# Fitting an antibody to a charged, helical surface

A surface that mixes positive charges with nonpolar side chains poses a double problem: a binder must displace water from the nonpolar parts while giving any charge it buries a new partner. Our target, a TPR repeat from Chlorobiaceae, presents such a surface across its helices and loops. The binder is an antibody Fv.

Target sequence: MSGSVQFSTAILLLTLLLTAAEPAAGPLTAEEYYLSGKAKYHLKDYTGAIEDYNRAIELAPEVAKFFGSRGAAKRKLGDKRAAIADAQQAARLGDRQAQRILRFFGYDW

Starting design: VH: QVQLVQSGAEVKKPGASVKVSCKAFGYTFTDGRIHWVRQAPGQGLEWVGWIDADSGNTRYAQKFQGRVTMTRDTSISTAYMELSRLRSDDTAVYYCARAKEDGFLDHLDYWGQGTMVTVSS VL: DIQMTQSPSSVSASVGDRVTIACQASQSVSSWVNWYQQRPGKAPQLLIYKGSNLQSGVPSRFSGSGSGTDFTLTINSLQPEDFATYYCQQDFSEPHTFGGGTKLEIK

Folding the sequences together gives this model.
Amino acid sequence: MSGSVQFSTAILLLTLLLTAAEPAAGPLTAEEYYLSGKAKYHLKDYTGAIEDYNRAIELAPEVAKFFGSRGAAKRKLGDKRAAIADAQQAARLGDRQAQRILRFFGYDW
Amino acid sequence: QVQLVQSGAEVKKPGASVKVSCKAFGYTFTDGRIHWVRQAPGQGLEWVGWIDADSGNTRYAQKFQGRVTMTRDTSISTAYMELSRLRSDDTAVYYCARAKEDGFLDHLDYWGQGTMVTVSS
Amino acid sequence: DIQMTQSPSSVSASVGDRVTIACQASQSVSSWVNWYQQRPGKAPQLLIYKGSNLQSGVPSRFSGSGSGTDFTLTINSLQPEDFATYYCQQDFSEPHTFGGGTKLEIK
């Protein structure tokens, strides 16, 4: 299910990053913000990651992985309440990893 | 096996700064957070803040914002808390404590022995 | 900030007694309450985390319960080493506030 669509989006984002050494000509897509947020997360810039995930969610509010990733970044910053809320939204949107984590810690969604 | 060893007692004058160290043994230092908690003589426990040993990110209780700085040196598995512009009501035992990062868990499972900081003129 | 109100502030009890200590949060902390024991002159030690989970090495006579705003630490069949001060703490929201403590003394 996830392979070809996610692969195509990742190639597009990488191409845009390589060609957009200058200020961006226009706003990024939801997937581009998401991948930018993941890169910041791996650099331990959790505040910057959350900002990018917020933008991804504004553009595509029904994509479960955006909430799951924002929750993970909020947890790293110690915002447990907000992290749980995001995990719950990801779980409601079908994120199985969020469902497993919430179930382990005794939360419904 | 997990052990946190703190620097020795300090006597300071009002207006000075103090820097307390907390060296970790028996676990991978970058796998969690170090919290700092203080206890004035005869009083309860007061949370000061934490530092993420891996990222160096910090969070401070608002009461200490602007006077506390938490740092760490991963090469020697040591966390530090520096408190500036000391006043007499900063006299307390300062504890470091570990929170193992595991999902949403943040409880303090291992504590240092405490460092007495006395602020007197 | 979430305030944690502990009661009683002190209690006198005998070896073998059952003691309960209450902790109330000023707003819901879900189940995110920890309990610590502090013997005189010593660092605190974790007893219970996330409401009811017993820390490794802690005797089973200690138990925790509650969720939302109301939490209880129970000590069954008190032993001489249990006479200490007990603190609750919420770690749901920063700052991770502690209760004022409950001193458990020999009657």

Numbering runs sequentially along each chain rather than following an antibody scheme. All structures and changes in binding here are computed rather than measured.

At the start, heavy-chain CDR-H2 lies near target Lys44, Tyr46 and Leu77, CDR-H3 reaches toward target Arg75, Ile84 and Phe105, and the light chain meets target Lys80 and Tyr107. Each step modifies the best design so far and is compared with it.

## 1. Heavy-chain Asp54 to Pro and Gly103 to Ala

Compared with the starting design, this variant is predicted to bind worse. Asp54 forms a salt bridge with target Lys44, and the Gly103 backbone hydrogen-bonds to target Arg75. Proline removes the charge, and both swaps restrict the backbone. The variant has no reliable pose, so either could be responsible. We keep the starting design.

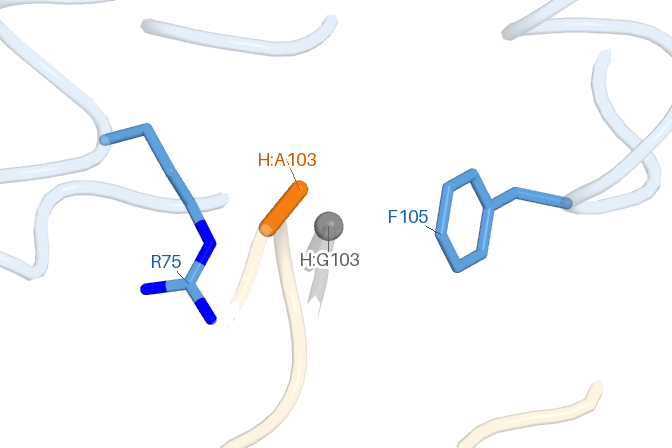
Heavy-chain Gly103 to Ala beside target Arg75 and Phe105, with the old residue gray, the new one orange and the target's residues blue. The close-ups each come from a single predicted structure, whose polar contacts are dashed; the discussion ignores those that don't recur across predictions.

## 2. Heavy-chain Gly103 to Val

Swapping Gly103 to Val decreases predicted affinity. Glycine reaches target Arg75 through its backbone, whereas valine cannot be placed with confidence. Valine branches right beside the main chain, which may disfavor the loop shape that this hydrogen bond needs.

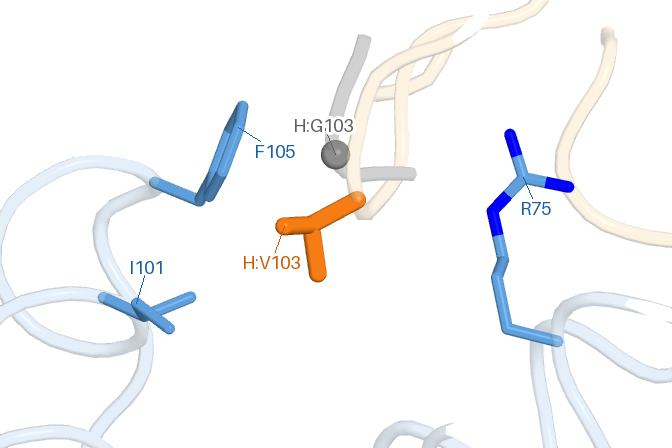
Heavy-chain Gly103 to Val near target Arg75, Ile101 and Phe105.

## 3. Heavy-chain Ser55 to Asp and Asn57 to Glu

With these swaps, the binder's modelled hold on the target loosens. Ser55 rests against target Lys44 and Asn57 against target Tyr46; their replacements' contacts are uncertain. Acids near a lysine look attractive, but this loop already carries heavy-chain Asp52 and Asp54, so more negative charge may cause repulsion within it.

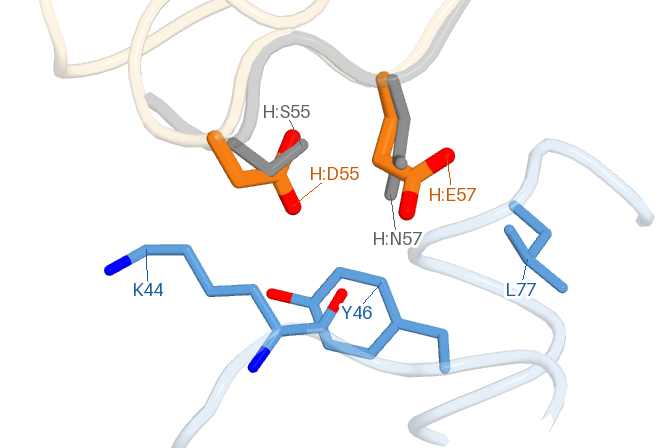
Heavy-chain Ser55 to Asp and Asn57 to Glu, overlaid on the earlier pose beside target Lys44, Tyr46 and Leu77.

## 4. Heavy-chain Asp54 to Phe

The computed effect of Asp54 to Phe on binding is negative. Aspartate both touches target Lys44 and pairs with its charge. No dependable structure emerges for the variant, but a neutral ring cannot form that salt bridge, which plausibly explains the loss.

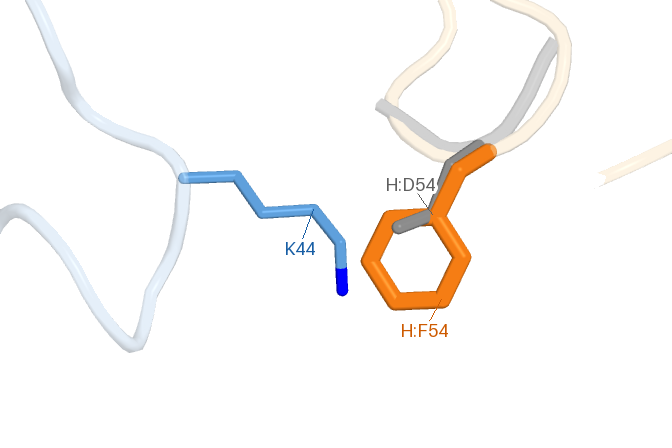
Heavy-chain Asp54 to Phe, overlaid on the earlier pose beside target Lys44.

## 5. Heavy-chain Arg33 to Gln and light-chain Asp91 to Ile

Predicted binding strength for this pair is lower than for the starting design. Arg33 hydrogen-bonds to the backbone of target Arg75 and Lys76, while Asp91 holds target Lys80 by a salt bridge and a backbone hydrogen bond. Glutamine has less reach, and isoleucine offers lysine no countercharge. With the pose unresolved, we cannot divide the blame.

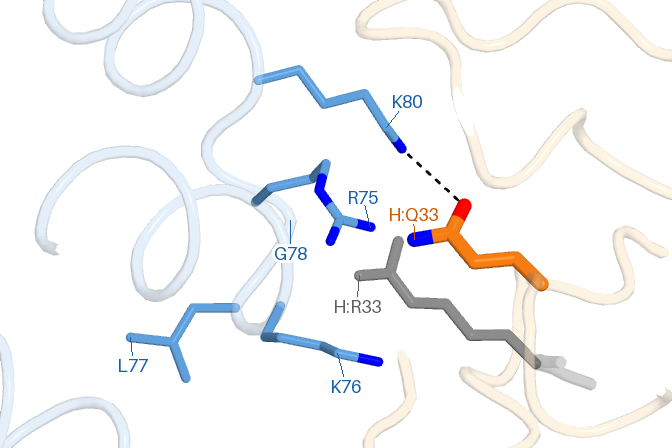
Heavy-chain Arg33 to Gln near target Arg75, Lys76 and Leu77.

## 6. Heavy-chain Phe104 to Arg

For the Phe104 to Arg variant, predicted affinity declines. The original ring nestles among target Arg75, Lys80, Ala83, Ile84, Ile101 and Phe105. Arginine, whose placement is uncertain, would bring positive charge into a nonpolar pocket with an already positive rim.

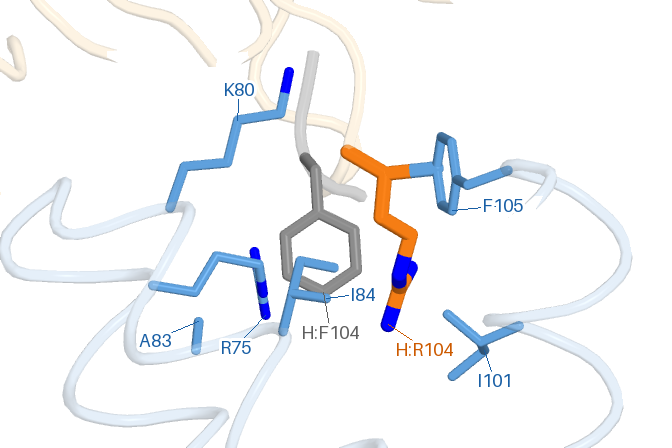
Heavy-chain Phe104 to Arg among target Arg75, Lys80, Ala83, Ile84, Ile101 and Phe105.

## 7. Heavy-chain Phe104 to Glu

Set against the starting design, Phe104 to Glu is also predicted to bind worse. Glutamate might complement the rim of target Arg75 and Lys80, yet it yields no convincing pose. Since both charges lose, the pocket probably rewards nonpolar bulk and penalizes stripping water from an ion.

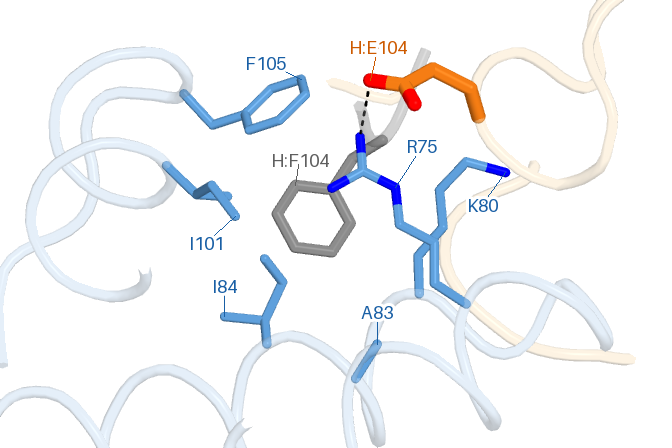
Heavy-chain Phe104 to Glu among target Arg75, Lys80, Ile84 and Phe105.

## 8. Heavy-chain Asp54 to Glu

The Asp54 to Glu swap decreases computed affinity. The charge that pairs with target Lys44 survives, but it sits one methylene farther out. The new geometry is uncertain, so we can only infer that length matters here as well as charge.

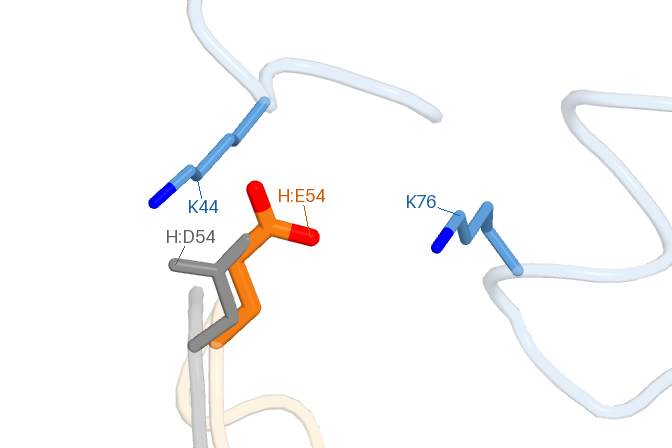
Heavy-chain Asp54 to Glu near target Lys44 and Lys76.

## 9. Heavy-chain Asp54 to Trp and Gly103 to Tyr

With these aromatic swaps, the predicted hold loosens. Tryptophan cannot keep the salt bridge to target Lys44, and the model leaves open whether position 103 still bonds to target Arg75. Steps 4 and 8 make position 54 a suspect, while tyrosine's own effect remains unknown.

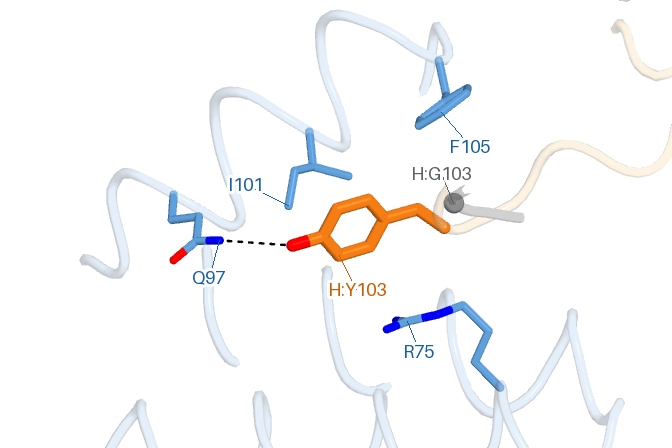
Heavy-chain Gly103 to Tyr near target Arg75, Gln97, Ile101 and Phe105.

## 10. Heavy-chain Asp54 to Gln and light-chain Trp32 to Tyr

The modelled effect of this pair on binding is negative, so the starting design still stands. Trp32 lies against target Lys80, Phe105 and Tyr107 and hydrogen-bonds to the last. Tyrosine offers a smaller face, and glutamine removes the charge opposite target Lys44. Either may matter, and there is no trustworthy pose to consult.

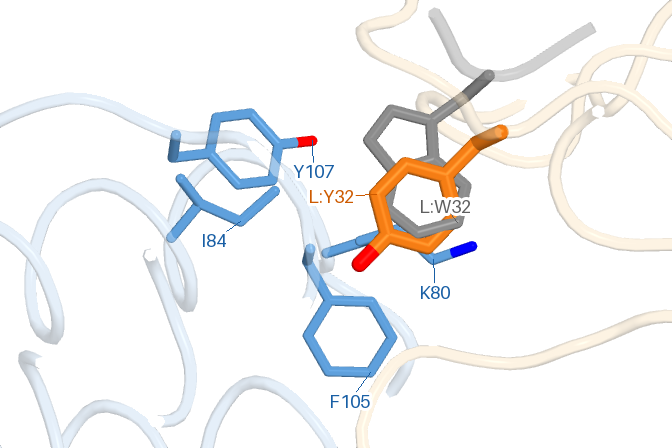
Light-chain Trp32 to Tyr beside target Lys80, Ile84, Phe105 and Tyr107.

## 11. Heavy-chain Asn57 to Val and Gly103 to Tyr

Predicted binding strength for this pair is far higher than for the starting design, and both swaps carry forward. Val57 keeps the contact with target Tyr46, now with a nonpolar side chain. Tyr103 retains the backbone bond to target Arg75, adds packing against target Ile101 and Phe105, and hydrogen-bonds to target Gln97. Elsewhere, heavy-chain Asp106 gains a salt bridge to target Lys80, and light-chain Ser30 loses its packing against target Tyr107.

Covering more nonpolar surface is a likely benefit, though neither swap is isolated. The same tyrosine appears in step 9, so a losing pair need not condemn both its members.

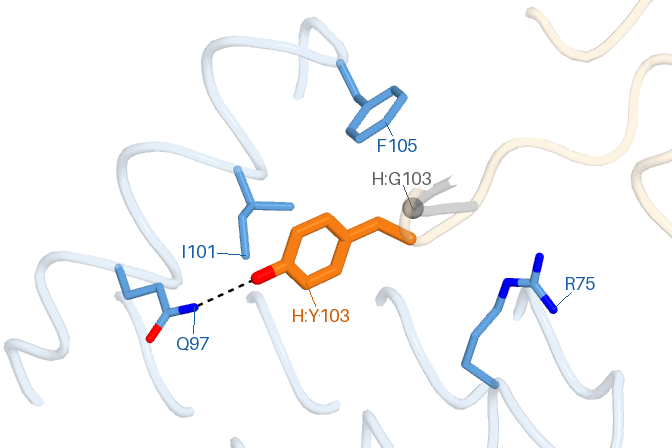
Heavy-chain Gly103 to Tyr with target Arg75, Gln97, Ile101 and Phe105.

## 12. Heavy-chain Phe104 to Gln and light-chain Ser30 to Leu

For this variant, predicted affinity declines sharply from the best design so far. Glutamine replaces the ring in the pocket around target Ala83 and Ile84, and leucine lacks the hydroxyl that Ser30 offers target Tyr107. The complex cannot be modelled reliably, but steps 6 and 7 suggest that losing the ring contributes.

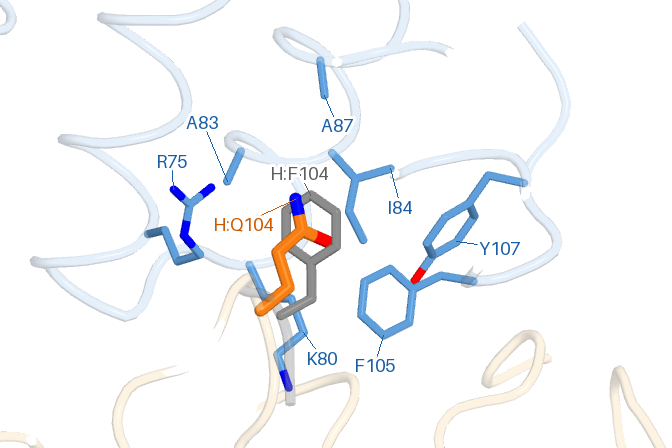
Heavy-chain Phe104 to Gln among target Arg75, Lys80, Ala83, Ile84 and Phe105.

## 13. Heavy-chain Trp50 to Glu and light-chain Lys50 to Trp

Against the best design so far, this variant is predicted to bind far worse. Heavy-chain Trp50 covers target Leu77 and Gly78, whereas glutamate finds no lasting contact. The new light-chain tryptophan touches target Phe104 and Phe105 but gives up lysine's hydrogen bond to the latter's backbone.

The binder also shifts, gaining some contacts but parting heavy-chain Val57 from target Tyr46 and heavy-chain Tyr103 from target Ile101. The gains apparently fail to offset the losses.

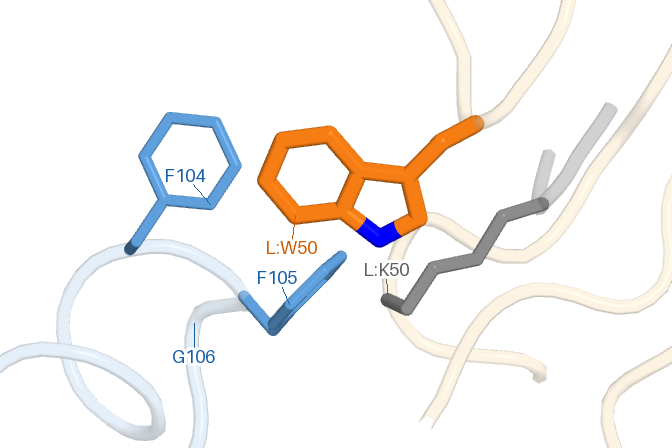
Light-chain Lys50 to Trp beside target Phe104, Phe105 and Gly106.

## 14. Heavy-chain Trp50 to Tyr

Trp50 to Tyr greatly decreases predicted affinity. No well-defined pose shows whether tyrosine still reaches target Leu77 and Gly78. Aromatic character alone seems insufficient, perhaps because this stretch needs the broad face of the indole.

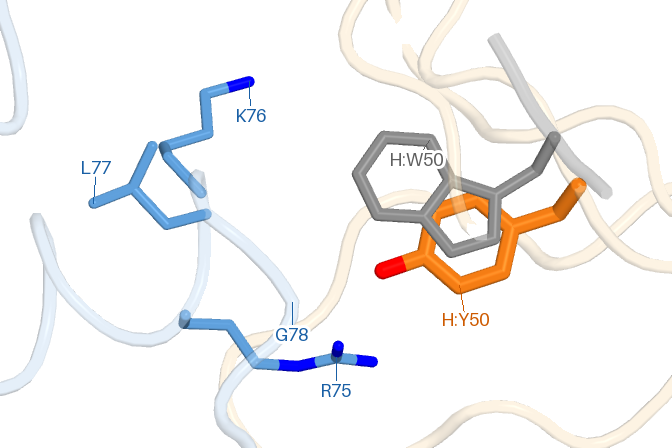
Heavy-chain Trp50 to Tyr near target Arg75, Lys76, Leu77 and Gly78.

## 15. Heavy-chain Asp102 to Phe

With Asp102 to Phe, the modelled hold tightens greatly, and we keep the swap. Aspartate only grazes target Phe105, while phenylalanine settles against both target Phe104 and Phe105. Trading a poorly used charge for ring-to-ring packing probably outweighs the hydrogen bond lost between heavy-chain Arg59 and the backbone of target Leu77.

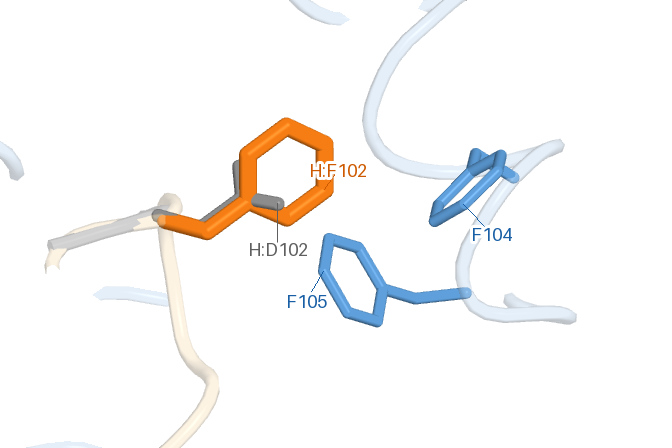
Heavy-chain Asp102 to Phe beside target Phe104 and Phe105.

## 16. Heavy-chain Arg33 to Glu

The predicted effect of Arg33 to Glu on binding is strongly negative. Arg33 bonds to the backbone of target Arg75 despite sitting near its like charge. Glutamate forms a salt bridge with that residue instead. Heavy-chain Arg59 regains its bond to target Leu77, while heavy-chain Asp54 loses a backbone bond to target Lys44.

These contacts do not fully explain so large a drop. Arginine's ability to donate a hydrogen bond to the backbone may matter more than charge matching.

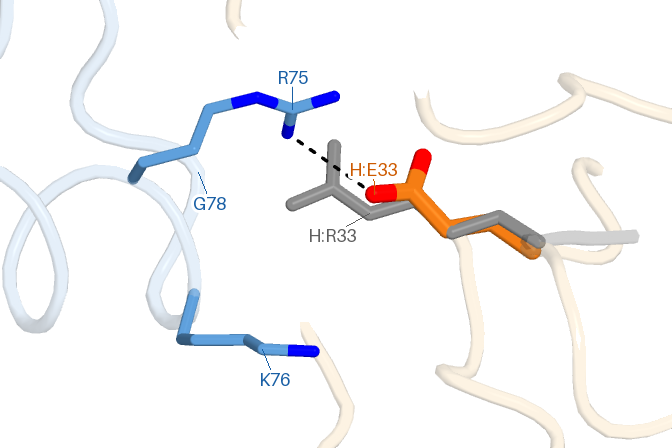
Heavy-chain Arg33 to Glu near target Arg75, Lys76 and Gly78.

## 17. Heavy-chain Asp52 to Pro and Tyr103 to Arg

Computed binding strength for this pair is lower than for the best design so far. Proline loses aspartate's faint contact with target Lys76, while Arg103 preserves tyrosine's contacts with target Arg75, Ile101 and Phe105. However, heavy-chain Phe102 comes away from target Phe104 and Phe105. The cost may therefore fall on a residue that is not itself swapped.

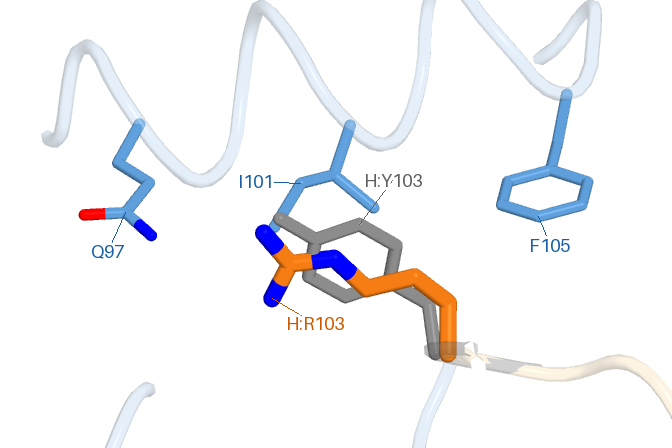
Heavy-chain Tyr103 to Arg near target Gln97, Ile101 and Phe105.

## 18. Light-chain Phe92 to Trp and Glu94 to Ser

For this variant, predicted affinity improves, and both swaps stay. Phe92 touches target Arg81, and the larger tryptophan extends to target Lys80 and Ile84 as well. Glu94 merely brushes target Gly78, and serine makes no stable contact.

In the heavy chain, Asp52 gains a salt bridge to target Lys76, and Val57 and Arg59 engage target Leu77, while Leu105 and Asp106 lose bonds to target Arg75. Broader packing may help, but the credit belongs to the pair.

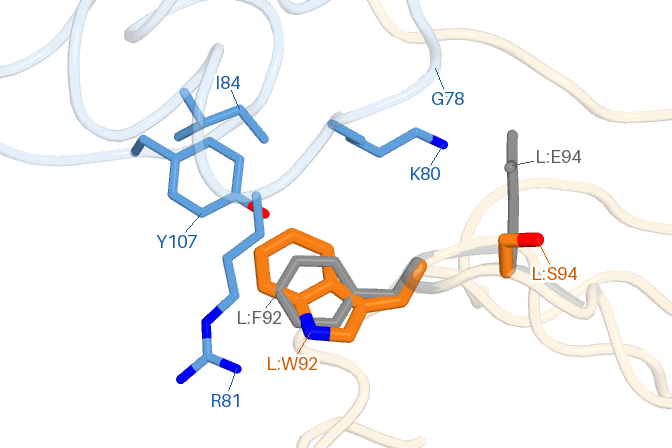
Light-chain Phe92 to Trp and Glu94 to Ser near target Gly78, Lys80, Arg81 and Ile84.

## The resulting design

The best design overall comes from step 18 and is predicted to bind far better than the start. It carries heavy-chain Asn57 to Val, Asp102 to Phe and Gly103 to Tyr, with light-chain Phe92 to Trp and Glu94 to Ser.

Final design: VH: QVQLVQSGAEVKKPGASVKVSCKAFGYTFTDGRIHWVRQAPGQGLEWVGWIDADSGVTRYAQKFQGRVTMTRDTSISTAYMELSRLRSDDTAVYYCARAKEFYFLDHLDYWGQGTMVTVSS VL: DIQMTQSPSSVSASVGDRVTIACQASQSVSSWVNWYQQRPGKAPQLLIYKGSNLQSGVPSRFSGSGSGTDFTLTINSLQPEDFATYYCQQDWSSPHTFGGGTKLEIK

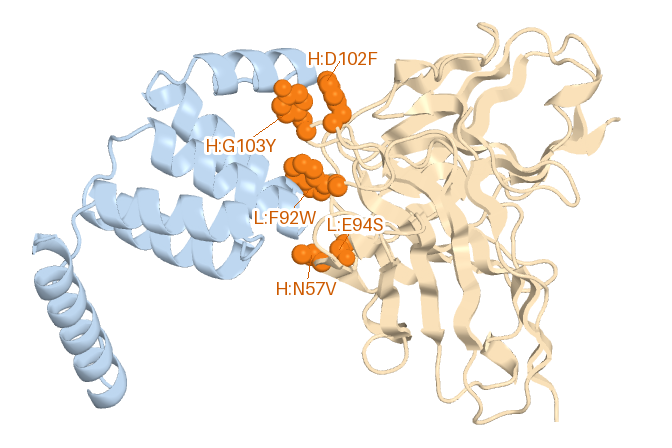
The final complex, with the target pale blue, the binder pale orange and side chains that differ from the start as orange spheres.

## What this target wants

The predictions favor an aromatic CDR-H3. Heavy-chain Phe104 fills the pocket by target Ala83 and Ile84, while heavy-chain Phe102 and Tyr103 cover the patch of target Ile101, Phe104 and Phe105. Among the retained swaps, only Asp102 to Phe shows its benefit in isolation.

Around this core, they favor tryptophan at heavy-chain position 50, over target Leu77 and Gly78. On the weaker evidence of paired swaps, they also favor a small nonpolar residue at heavy-chain 57 and tryptophans at light-chain 32 and 92. The preferred polar partners are heavy-chain Arg33 for the backbone of target Arg75, heavy-chain Asp54 for target Lys44 and, less certainly, light-chain Asp91 for target Lys80.

The predictions argue against charged or polar residues at heavy-chain 104, valine at heavy-chain 103, and acids added merely because the target is positive nearby. Even conservative swaps, such as heavy-chain Asp54 to Glu or Trp50 to Tyr, weaken modelled binding, which suggests that a side chain must suit this site in shape as well as in chemistry.